# Reading a nanobody interface on a sigma-70 region 2 domain

The target is an RNA polymerase sigma-70 region 2 domain-containing protein from a Verrucomicrobiota bacterium, possibly just one domain of it. The site consists of helical surfaces and an adjoining loop, with both charged and hydrophobic side chains.

Target sequence: MDNHEQFTRRWTEAQPIVAGYINAVVADFQEAEDLLQNVAVILLRKFPEYDAQRPFVAWAIGIAKREVLMARRHHARNFLCYPTIAMDNKNVIDNRGHR

Starting nanobody: EVQLVESGGGLVQPGGSLRLSCAASGFTFSDYAMAWFRQAPGKEREFVAESQFGDIRFYGASVVGRFTMSRDDSKNTVYLQMNSLRAEDTAVYYCAALDILGPGDKFEYWGQGTLVTVSS

Co-folded model of the target and the binder:
């Protein structure tokens, strides 16, 4: 019934993974924290349109990637960085060892 | 015109392996999330795997550890390596694409599907 309760549960599970991604690709700690908060706001606003057949964390990472790229236009400091570890909330796949 | 074409489906015995391909045309591949979904007769569509740029991949719980998704941006192609196949993996497998930088959050392009049958 309550979309905010459903959002909070899913975000609580996804946030560490999203934060891990942002911190891996954004060097400035305060910028990374601001981006994480912006991502949460965007996800909350868009949650009624979220496709439940897609993993929430995949959607959330997609939004985070968009926000990082937008921030790069304004700062010109953040270069391409690969995440050290990429994970989903159902299992862990480390794609650095994937040739 | 945007097209996604799956291939590589077929009949395979339990425990076997199969590699699916999805060739994309009509868009710039690098900014898209590419995904595999599957649908068995009489069941809802099920998420299988998703690949996003930056070496990030997601898997459904029923396939993790057995399936591996990869992408080749130079060929505009994604692959699904399916190992240790089981009867419950029998389904039509669909490739789908979503522009991560675009305004929508739903997969907007879908292929016609390729049938995988796992049977002794």

Numbering is sequential along each chain, not by an antibody scheme. All structures and binding effects here come from computation, not experiment. Each mutant is built on the baseline, the best design so far, and compared with it.

## 1. I56L+D99E

Binder Ile56 grazes target Tyr21, Ile61 and Lys65, while binder Asp99 has no steady partner. What do these conservative changes do?

The mutant ranks worse. It has no reliable pose, so contacts cannot explain why.

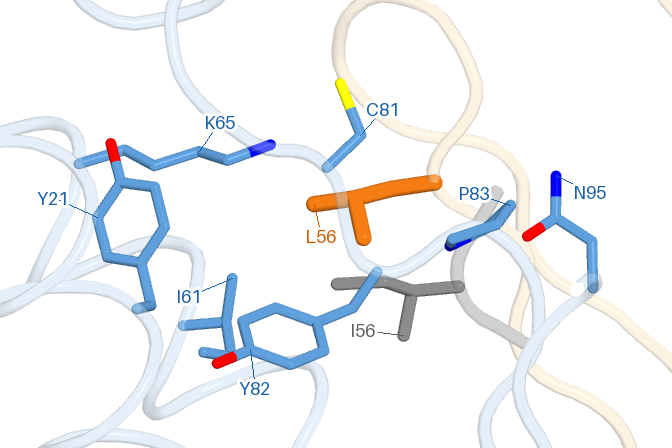
I56L near target Tyr21, Ile61 and Lys65, with the old side chain gray, the new one orange and target residues blue. Each close-up shows one of several predicted models, with close polar atoms joined by dashes; the discussion ignores those that don't recur across predictions.

## 2. F58W+K106S

Binder Phe58 rests on target Val57, Ala58 and Ile61, and binder Lys106 brushes target Glu49. How does a larger ring fare alongside a lost charge?

Predicted affinity decreases sharply, and the pose is uncertain. Tryptophan may fit the hydrophobic patch poorly, though K106S could also be responsible.

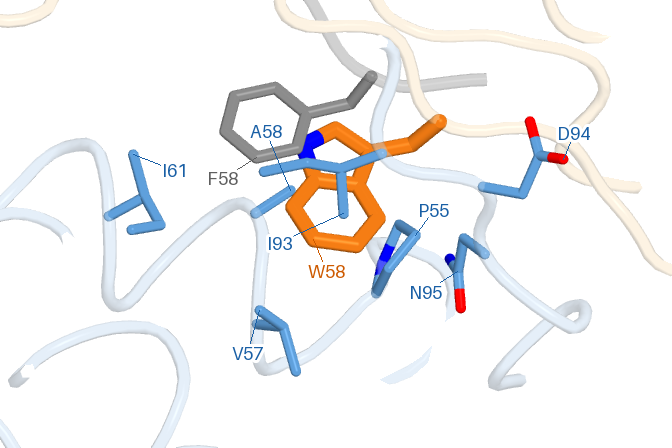
F58W beside target Val57, Ala58 and Ile61.

## 3. I56L+F58P+G102A

Besides the lightly engaged Ile56 and well-packed Phe58, this mutant alters binder Gly102, whose backbone hydrogen-bonds to target Arg66. What follows?

It is predicted to bind far worse, with no dependable pose. Proline removes the aromatic ring and constrains the backbone, either of which could be costly.

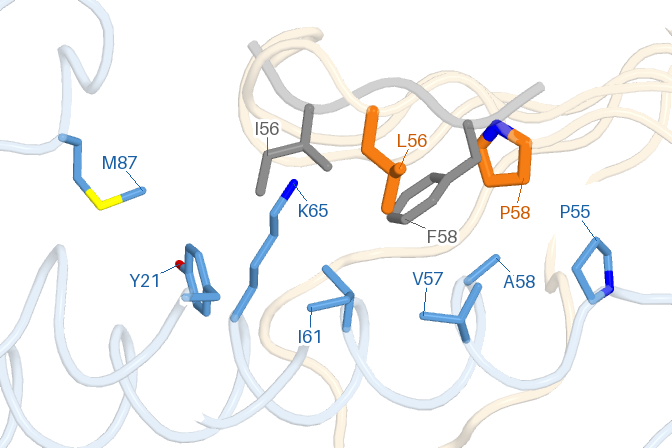
I56L+F58P near target Tyr21, Val57, Ala58 and Ile61.

## 4. E50M+F107Y

Binder Glu50 forms a salt bridge with target Arg54, and binder Phe107 lies against that arginine. What happens when both change?

The mutant scores far below the baseline and cannot be placed confidently. Methionine cannot form the salt bridge, a plausible cost, although the tyrosine may contribute.

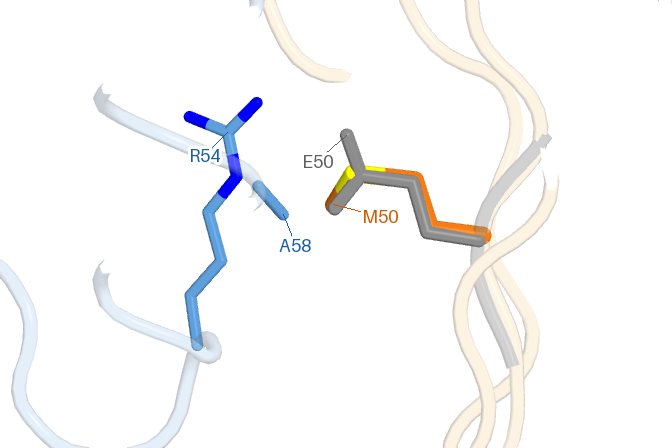
E50M near target Arg54 and Ala58.

## 5. I56L+R57M+L98I

Binder Arg57 packs against and hydrogen-bonds to target His98, while binder Ile56 and Leu98 make only glancing contacts, the latter with target Arg54. How does this trio rank?

It ranks far worse. Methionine gives up arginine's hydrogen bonding, but without a credible pose the cause stays open.

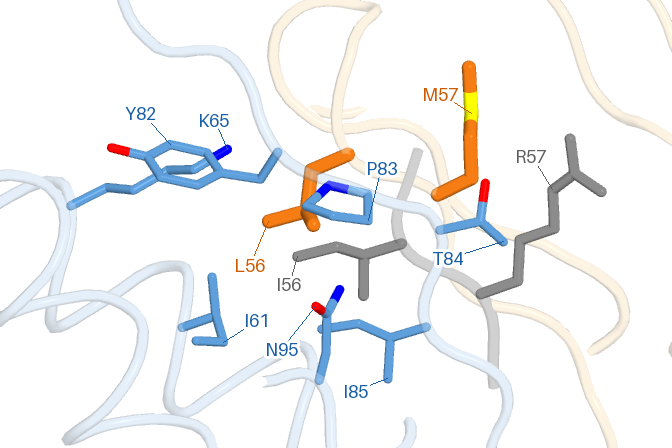
I56L+R57M near target Ile61, Lys65 and Tyr82.

## 6. D55N+Y59W+K106E

Binder Asp55 skims target Ala86 and Asn95, binder Tyr59 skims target Asp88 and Lys90, and binder Lys106 skims target Glu49. Do these peripheral positions matter?

The changes are predicted to weaken binding greatly, and no clear pose emerges. Glu106 might repel target Glu49, but that is conjecture.

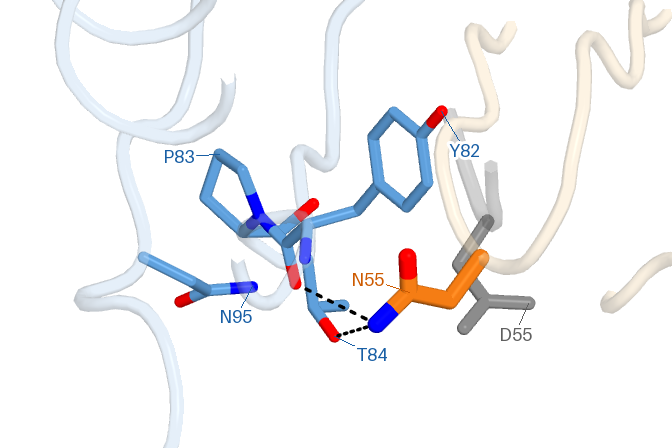
D55N near target Tyr82, Pro83 and Asn95.

## 7. Y59A+F107Y

Binder Tyr59 hardly meets target Asp88 and Lys90, whereas binder Phe107 sits on target Arg54. What comes of removing one ring and adding a hydroxyl to the other?

Predicted affinity decreases steeply. The pose is unreliable, leaving the two effects unresolved.

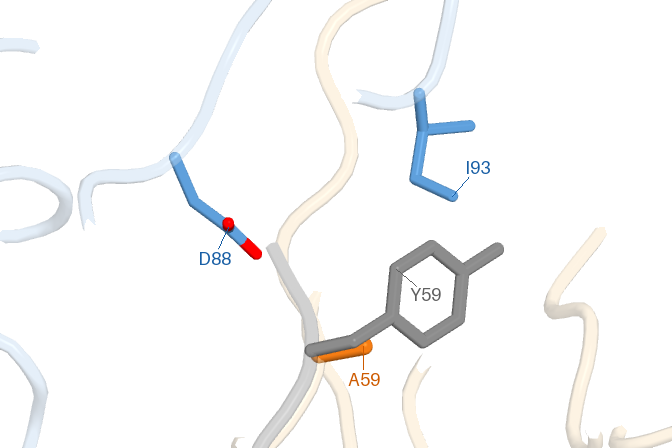
Y59A near target Asp88 and Ile93.

## 8. I56F+F58N

Binder Ile56 lies loosely by target Ile61, and binder Phe58 covers target Val57, Ala58 and Ile61. What if the ring moves from position 58 to 56?

The mutant is predicted to bind much worse and has no trustworthy pose. Polar asparagine is probably a poor cover for that hydrophobic patch.

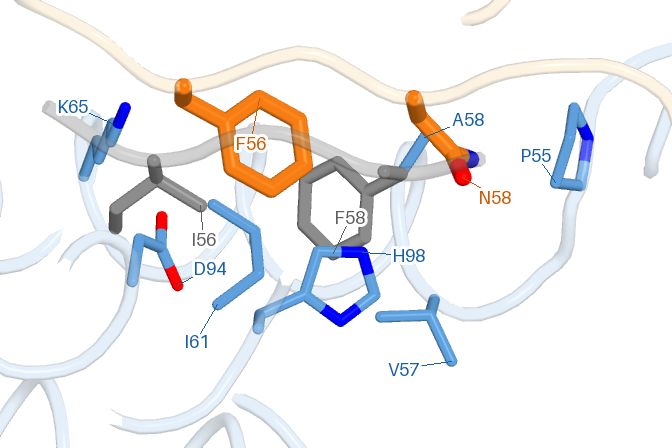
I56F+F58N near target Val57, Ala58, Ile61 and Lys65.

## 9. L98N+D105G

Binder Leu98 grazes target Arg54. Binder Asp105 packs against target Lys46 and Trp59 and forms a salt bridge with the lysine. What is the net effect?

The mutant ranks about level with the baseline, which stays. The pose shifts, and Asn98 hydrogen-bonds to target Arg54, while Gly105 makes only faint contacts. Binder Arg45 and Arg57 lose their hydrogen bonds to target Gln53 and His98. Gains may offset losses, or the salt bridge may be worth little.

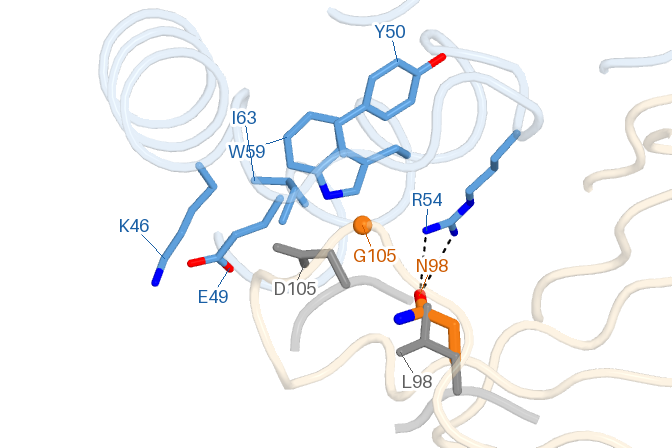
L98N+D105G near target Lys46, Glu49, Arg54 and Trp59.

## 10. D55N+I56L

Binder Asp55 and Ile56 both lightly touch target Ala86, among other residues. How does this mild pair compare?

It scores below the baseline. With no settled pose, contacts offer no explanation.

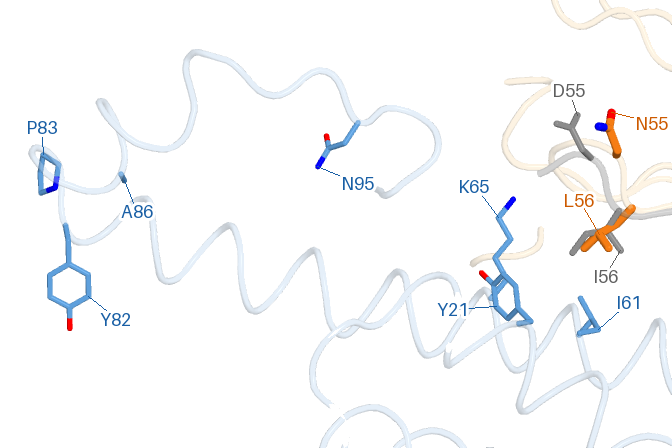
D55N+I56L near target Ile61, Lys65, Ala86 and Asn95.

## 11. Q52L+I56L+L101T

Binder Gln52 hydrogen-bonds to target Lys65 and the backbone of target Ala58. Binder Ile56 is loosely engaged, and binder Leu101 leans on target Leu69. What does redistributing polarity do?

The mutant is predicted to bind better and becomes the baseline. Leu52 packs on target Ala58, Ile61 and Gly62, Leu56 meets target Tyr82, and Thr101 only brushes the target. Binder Phe53 loses its backbone hydrogen bond to target Lys65 but gains target Tyr21 and Ile61, while binder Arg57 leaves target His98.

Hydrophobic packing seems to suit this helical face better than the lost hydrogen bonds. Since I56L also appears in lower-ranked mutants, the gain probably depends on one or both of its companions.

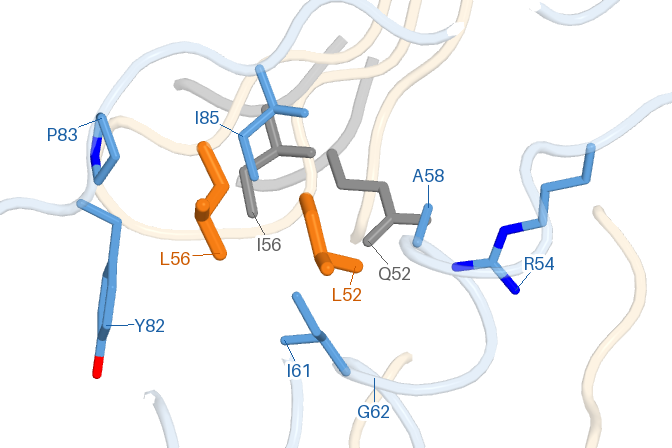
Q52L+I56L near target Ala58, Ile61, Gly62 and Tyr82.

## 12. G102S+D105S

The backbone of binder Gly102 hydrogen-bonds to target Arg66. Binder Asp105 now rests on target Trp59, close to the like-charged target Glu49. How do two serines fare?

Predicted affinity increases, and both are kept. In a shifted pose, Ser105 hydrogen-bonds to the backbone of target Glu49 and Asp51 and packs on target Tyr50 and Trp59. Ser102 makes little contact, but the backbones of binder Thr101 and Pro103 now bond to target Arg66 and Trp59, respectively.

Serine at 105 plausibly relieves repulsion while offering a hydroxyl that glycine lacks, though its effect is not isolated.

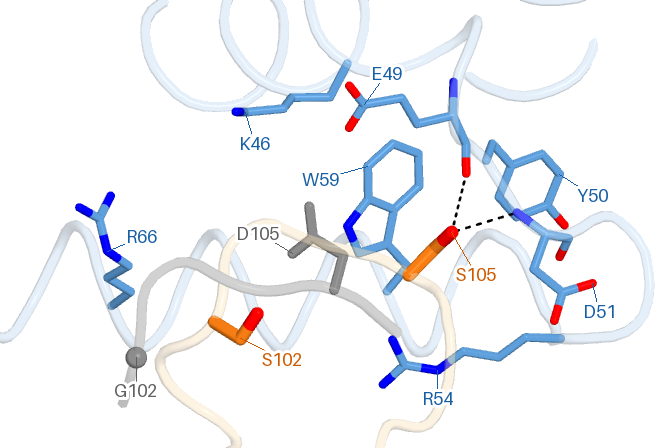
G102S+D105S near target Glu49, Asp51, Trp59 and Arg66.

## 13. L98V+P103L

Binder Leu98 barely reaches target Arg54. Binder Pro103 packs on target Lys46, and its backbone hydrogen-bonds to target Trp59. What do these hydrophobic swaps do?

The mutant ranks better and is carried forward. Leu103 keeps proline's contacts and adds target Arg66, while Val98 remains marginal. The backbone of binder Ser105 gains a hydrogen bond to target Arg54. Leucine may help by reaching the hydrocarbon stems of both basic residues.

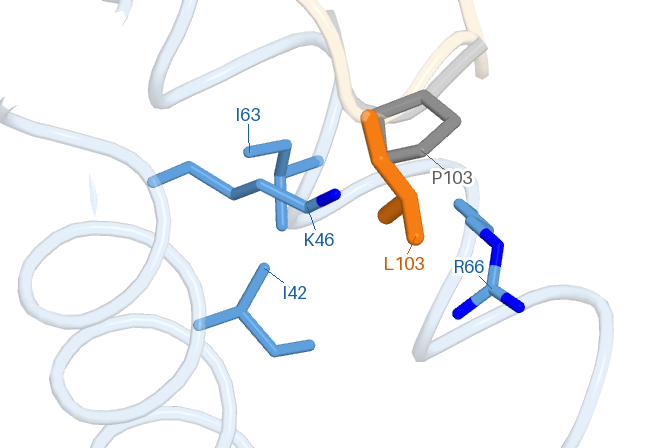
P103L among target Ile42, Lys46, Ile63 and Arg66.

## 14. E50G+F58H+L103I

Binder Glu50 pairs with target Arg54, binder Phe58 covers target Val57 and Ala58, and binder Leu103 contacts target Lys46, Trp59 and Arg66. What happens when all three change?

The mutant scores far below the baseline, without a convincing pose. Losing the salt bridge and making the ring more polar are both suspects, consistent with earlier changes there. The effect of L103I cannot be separated out.

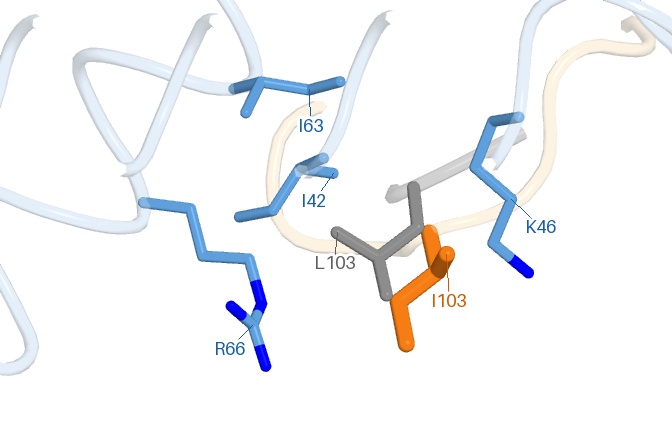
L103I among target Ile42, Lys46, Ile63 and Arg66.

## 15. A33S+G104S

Binder Ala33 and Gly104 both graze target Arg54, and Gly104 also grazes target Trp59. Do added hydroxyls make a difference?

They are predicted to strengthen binding, giving a new baseline. Both serines still make only slight contact, although binder Thr101 now packs on target Lys65. The contacts explain little, and an effect on loop shape is one possibility.

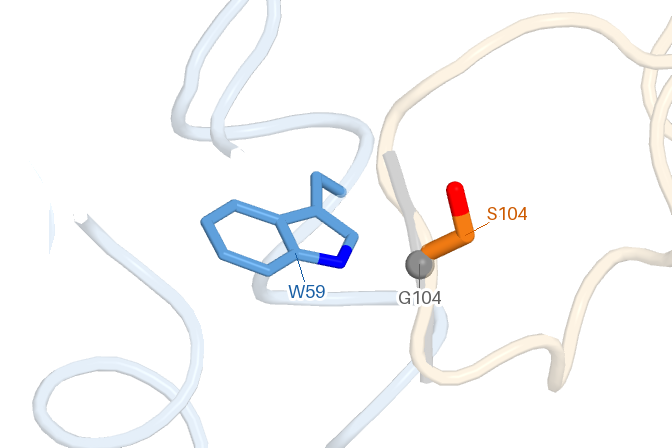
G104S beside target Trp59.

## 16. S30I+F107Y

Binder Ser30 has no lasting target contact, and binder Phe107 lies on target Arg54. How does extra bulk at each fare?

The mutant is predicted to bind worse. Ile30 finds no partner and Tyr107 stays on the arginine, but binder Leu56 leaves target Ile61, binder Lys106 leaves target Asp51, and binder Ser105 loses its backbone bond to target Arg54. Every mutant containing F107Y ranks lower, suggesting that the hydroxyl is unwelcome, though it is never tested alone.

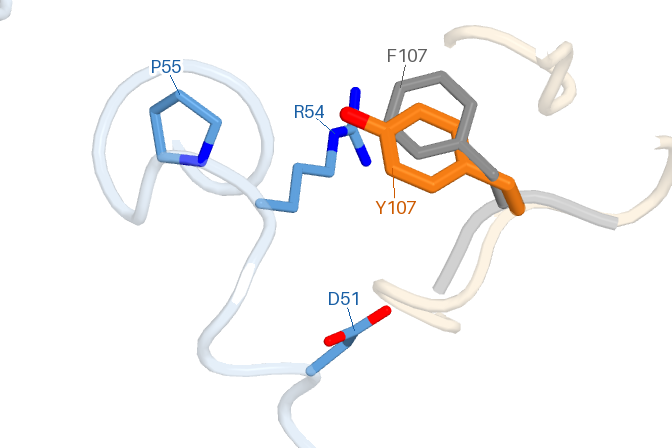
F107Y near target Asp51, Arg54 and Pro55.

## 17. L52W+S105D

Binder Leu52 packs on target Ala58 and Ile61. Binder Ser105 sits against target Tyr50 and Trp59 and hydrogen-bonds to target Asp51 and Arg54. What do a large ring and a restored charge do?

Predicted affinity decreases greatly. The pose shifts, Trp52 lies on target Gly62 and Lys65, and binder Phe53 loses target Tyr21, Ile61 and Lys65. Asp105 keeps its packing and its bond to the backbone of target Asp51, but brings negative charge to an acidic stretch. Crowding and repulsion may together outweigh the new contacts elsewhere.

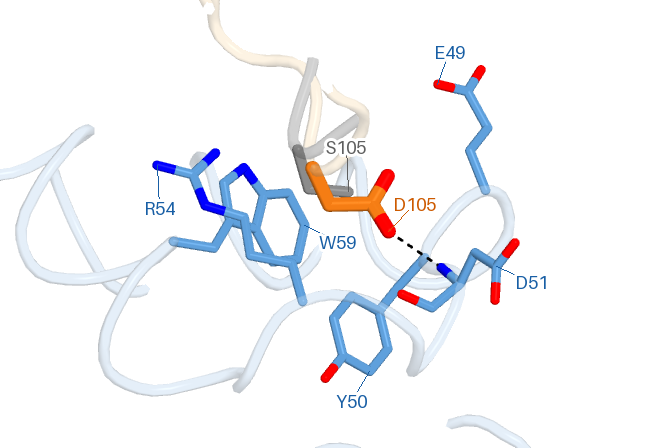
S105D near target Glu49, Tyr50, Asp51 and Trp59.

## What this target wants

The best design is mutant 15, carrying A33S+Q52L+I56L+L98V+L101T+G102S+P103L+G104S+D105S. It ranks far better than the start, and its predicted interface is confident.

Final nanobody: EVQLVESGGGLVQPGGSLRLSCAASGFTFSDYSMAWFRQAPGKEREFVAESLFGDLRFYGASVVGRFTMSRDDSKNTVYLQMNSLRAEDTAVYYCAAVDITSLSSKFEYWGQGTLVTVSS

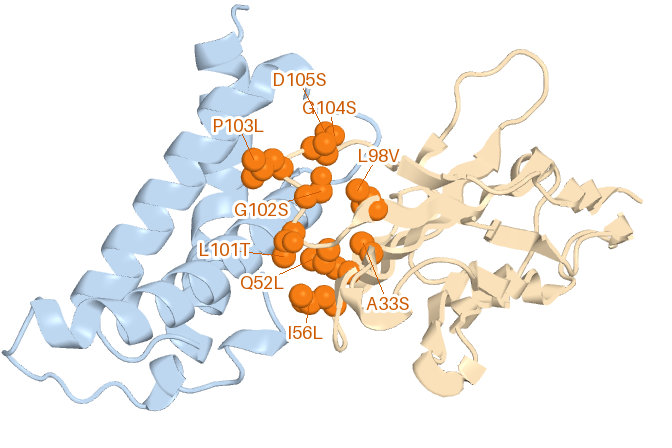
The final complex, with the target pale blue, the binder pale orange and side chains that differ from the start as orange spheres.

The predictions favor hydrophobic CDR2 side chains over target Tyr21, Val57, Ala58 and Ile61: leucine at binder 52 and 56, and phenylalanine at 53 and 58. Target Arg54 is held by a salt bridge from binder Glu50 and the ring of binder Phe107. Framework Phe37 and Phe47 rest on target Gln53 and Pro55.

In CDR3, they favor leucine at binder 103, against target Lys46, Ile63 and Arg66, and a small, neutral hydrogen-bonding residue at 105, beside target Tyr50, Asp51 and Trp59. Binder Thr101 packs on target Lys65 and Arg66, and binder Lys106 on target Asp51.

Because changes always come in groups, individual preferences remain inferences. With that caution, the predictions argue against removing binder Glu50, replacing Phe58, or placing tryptophan at 52, tyrosine at 107 or negative charge at 105 or 106.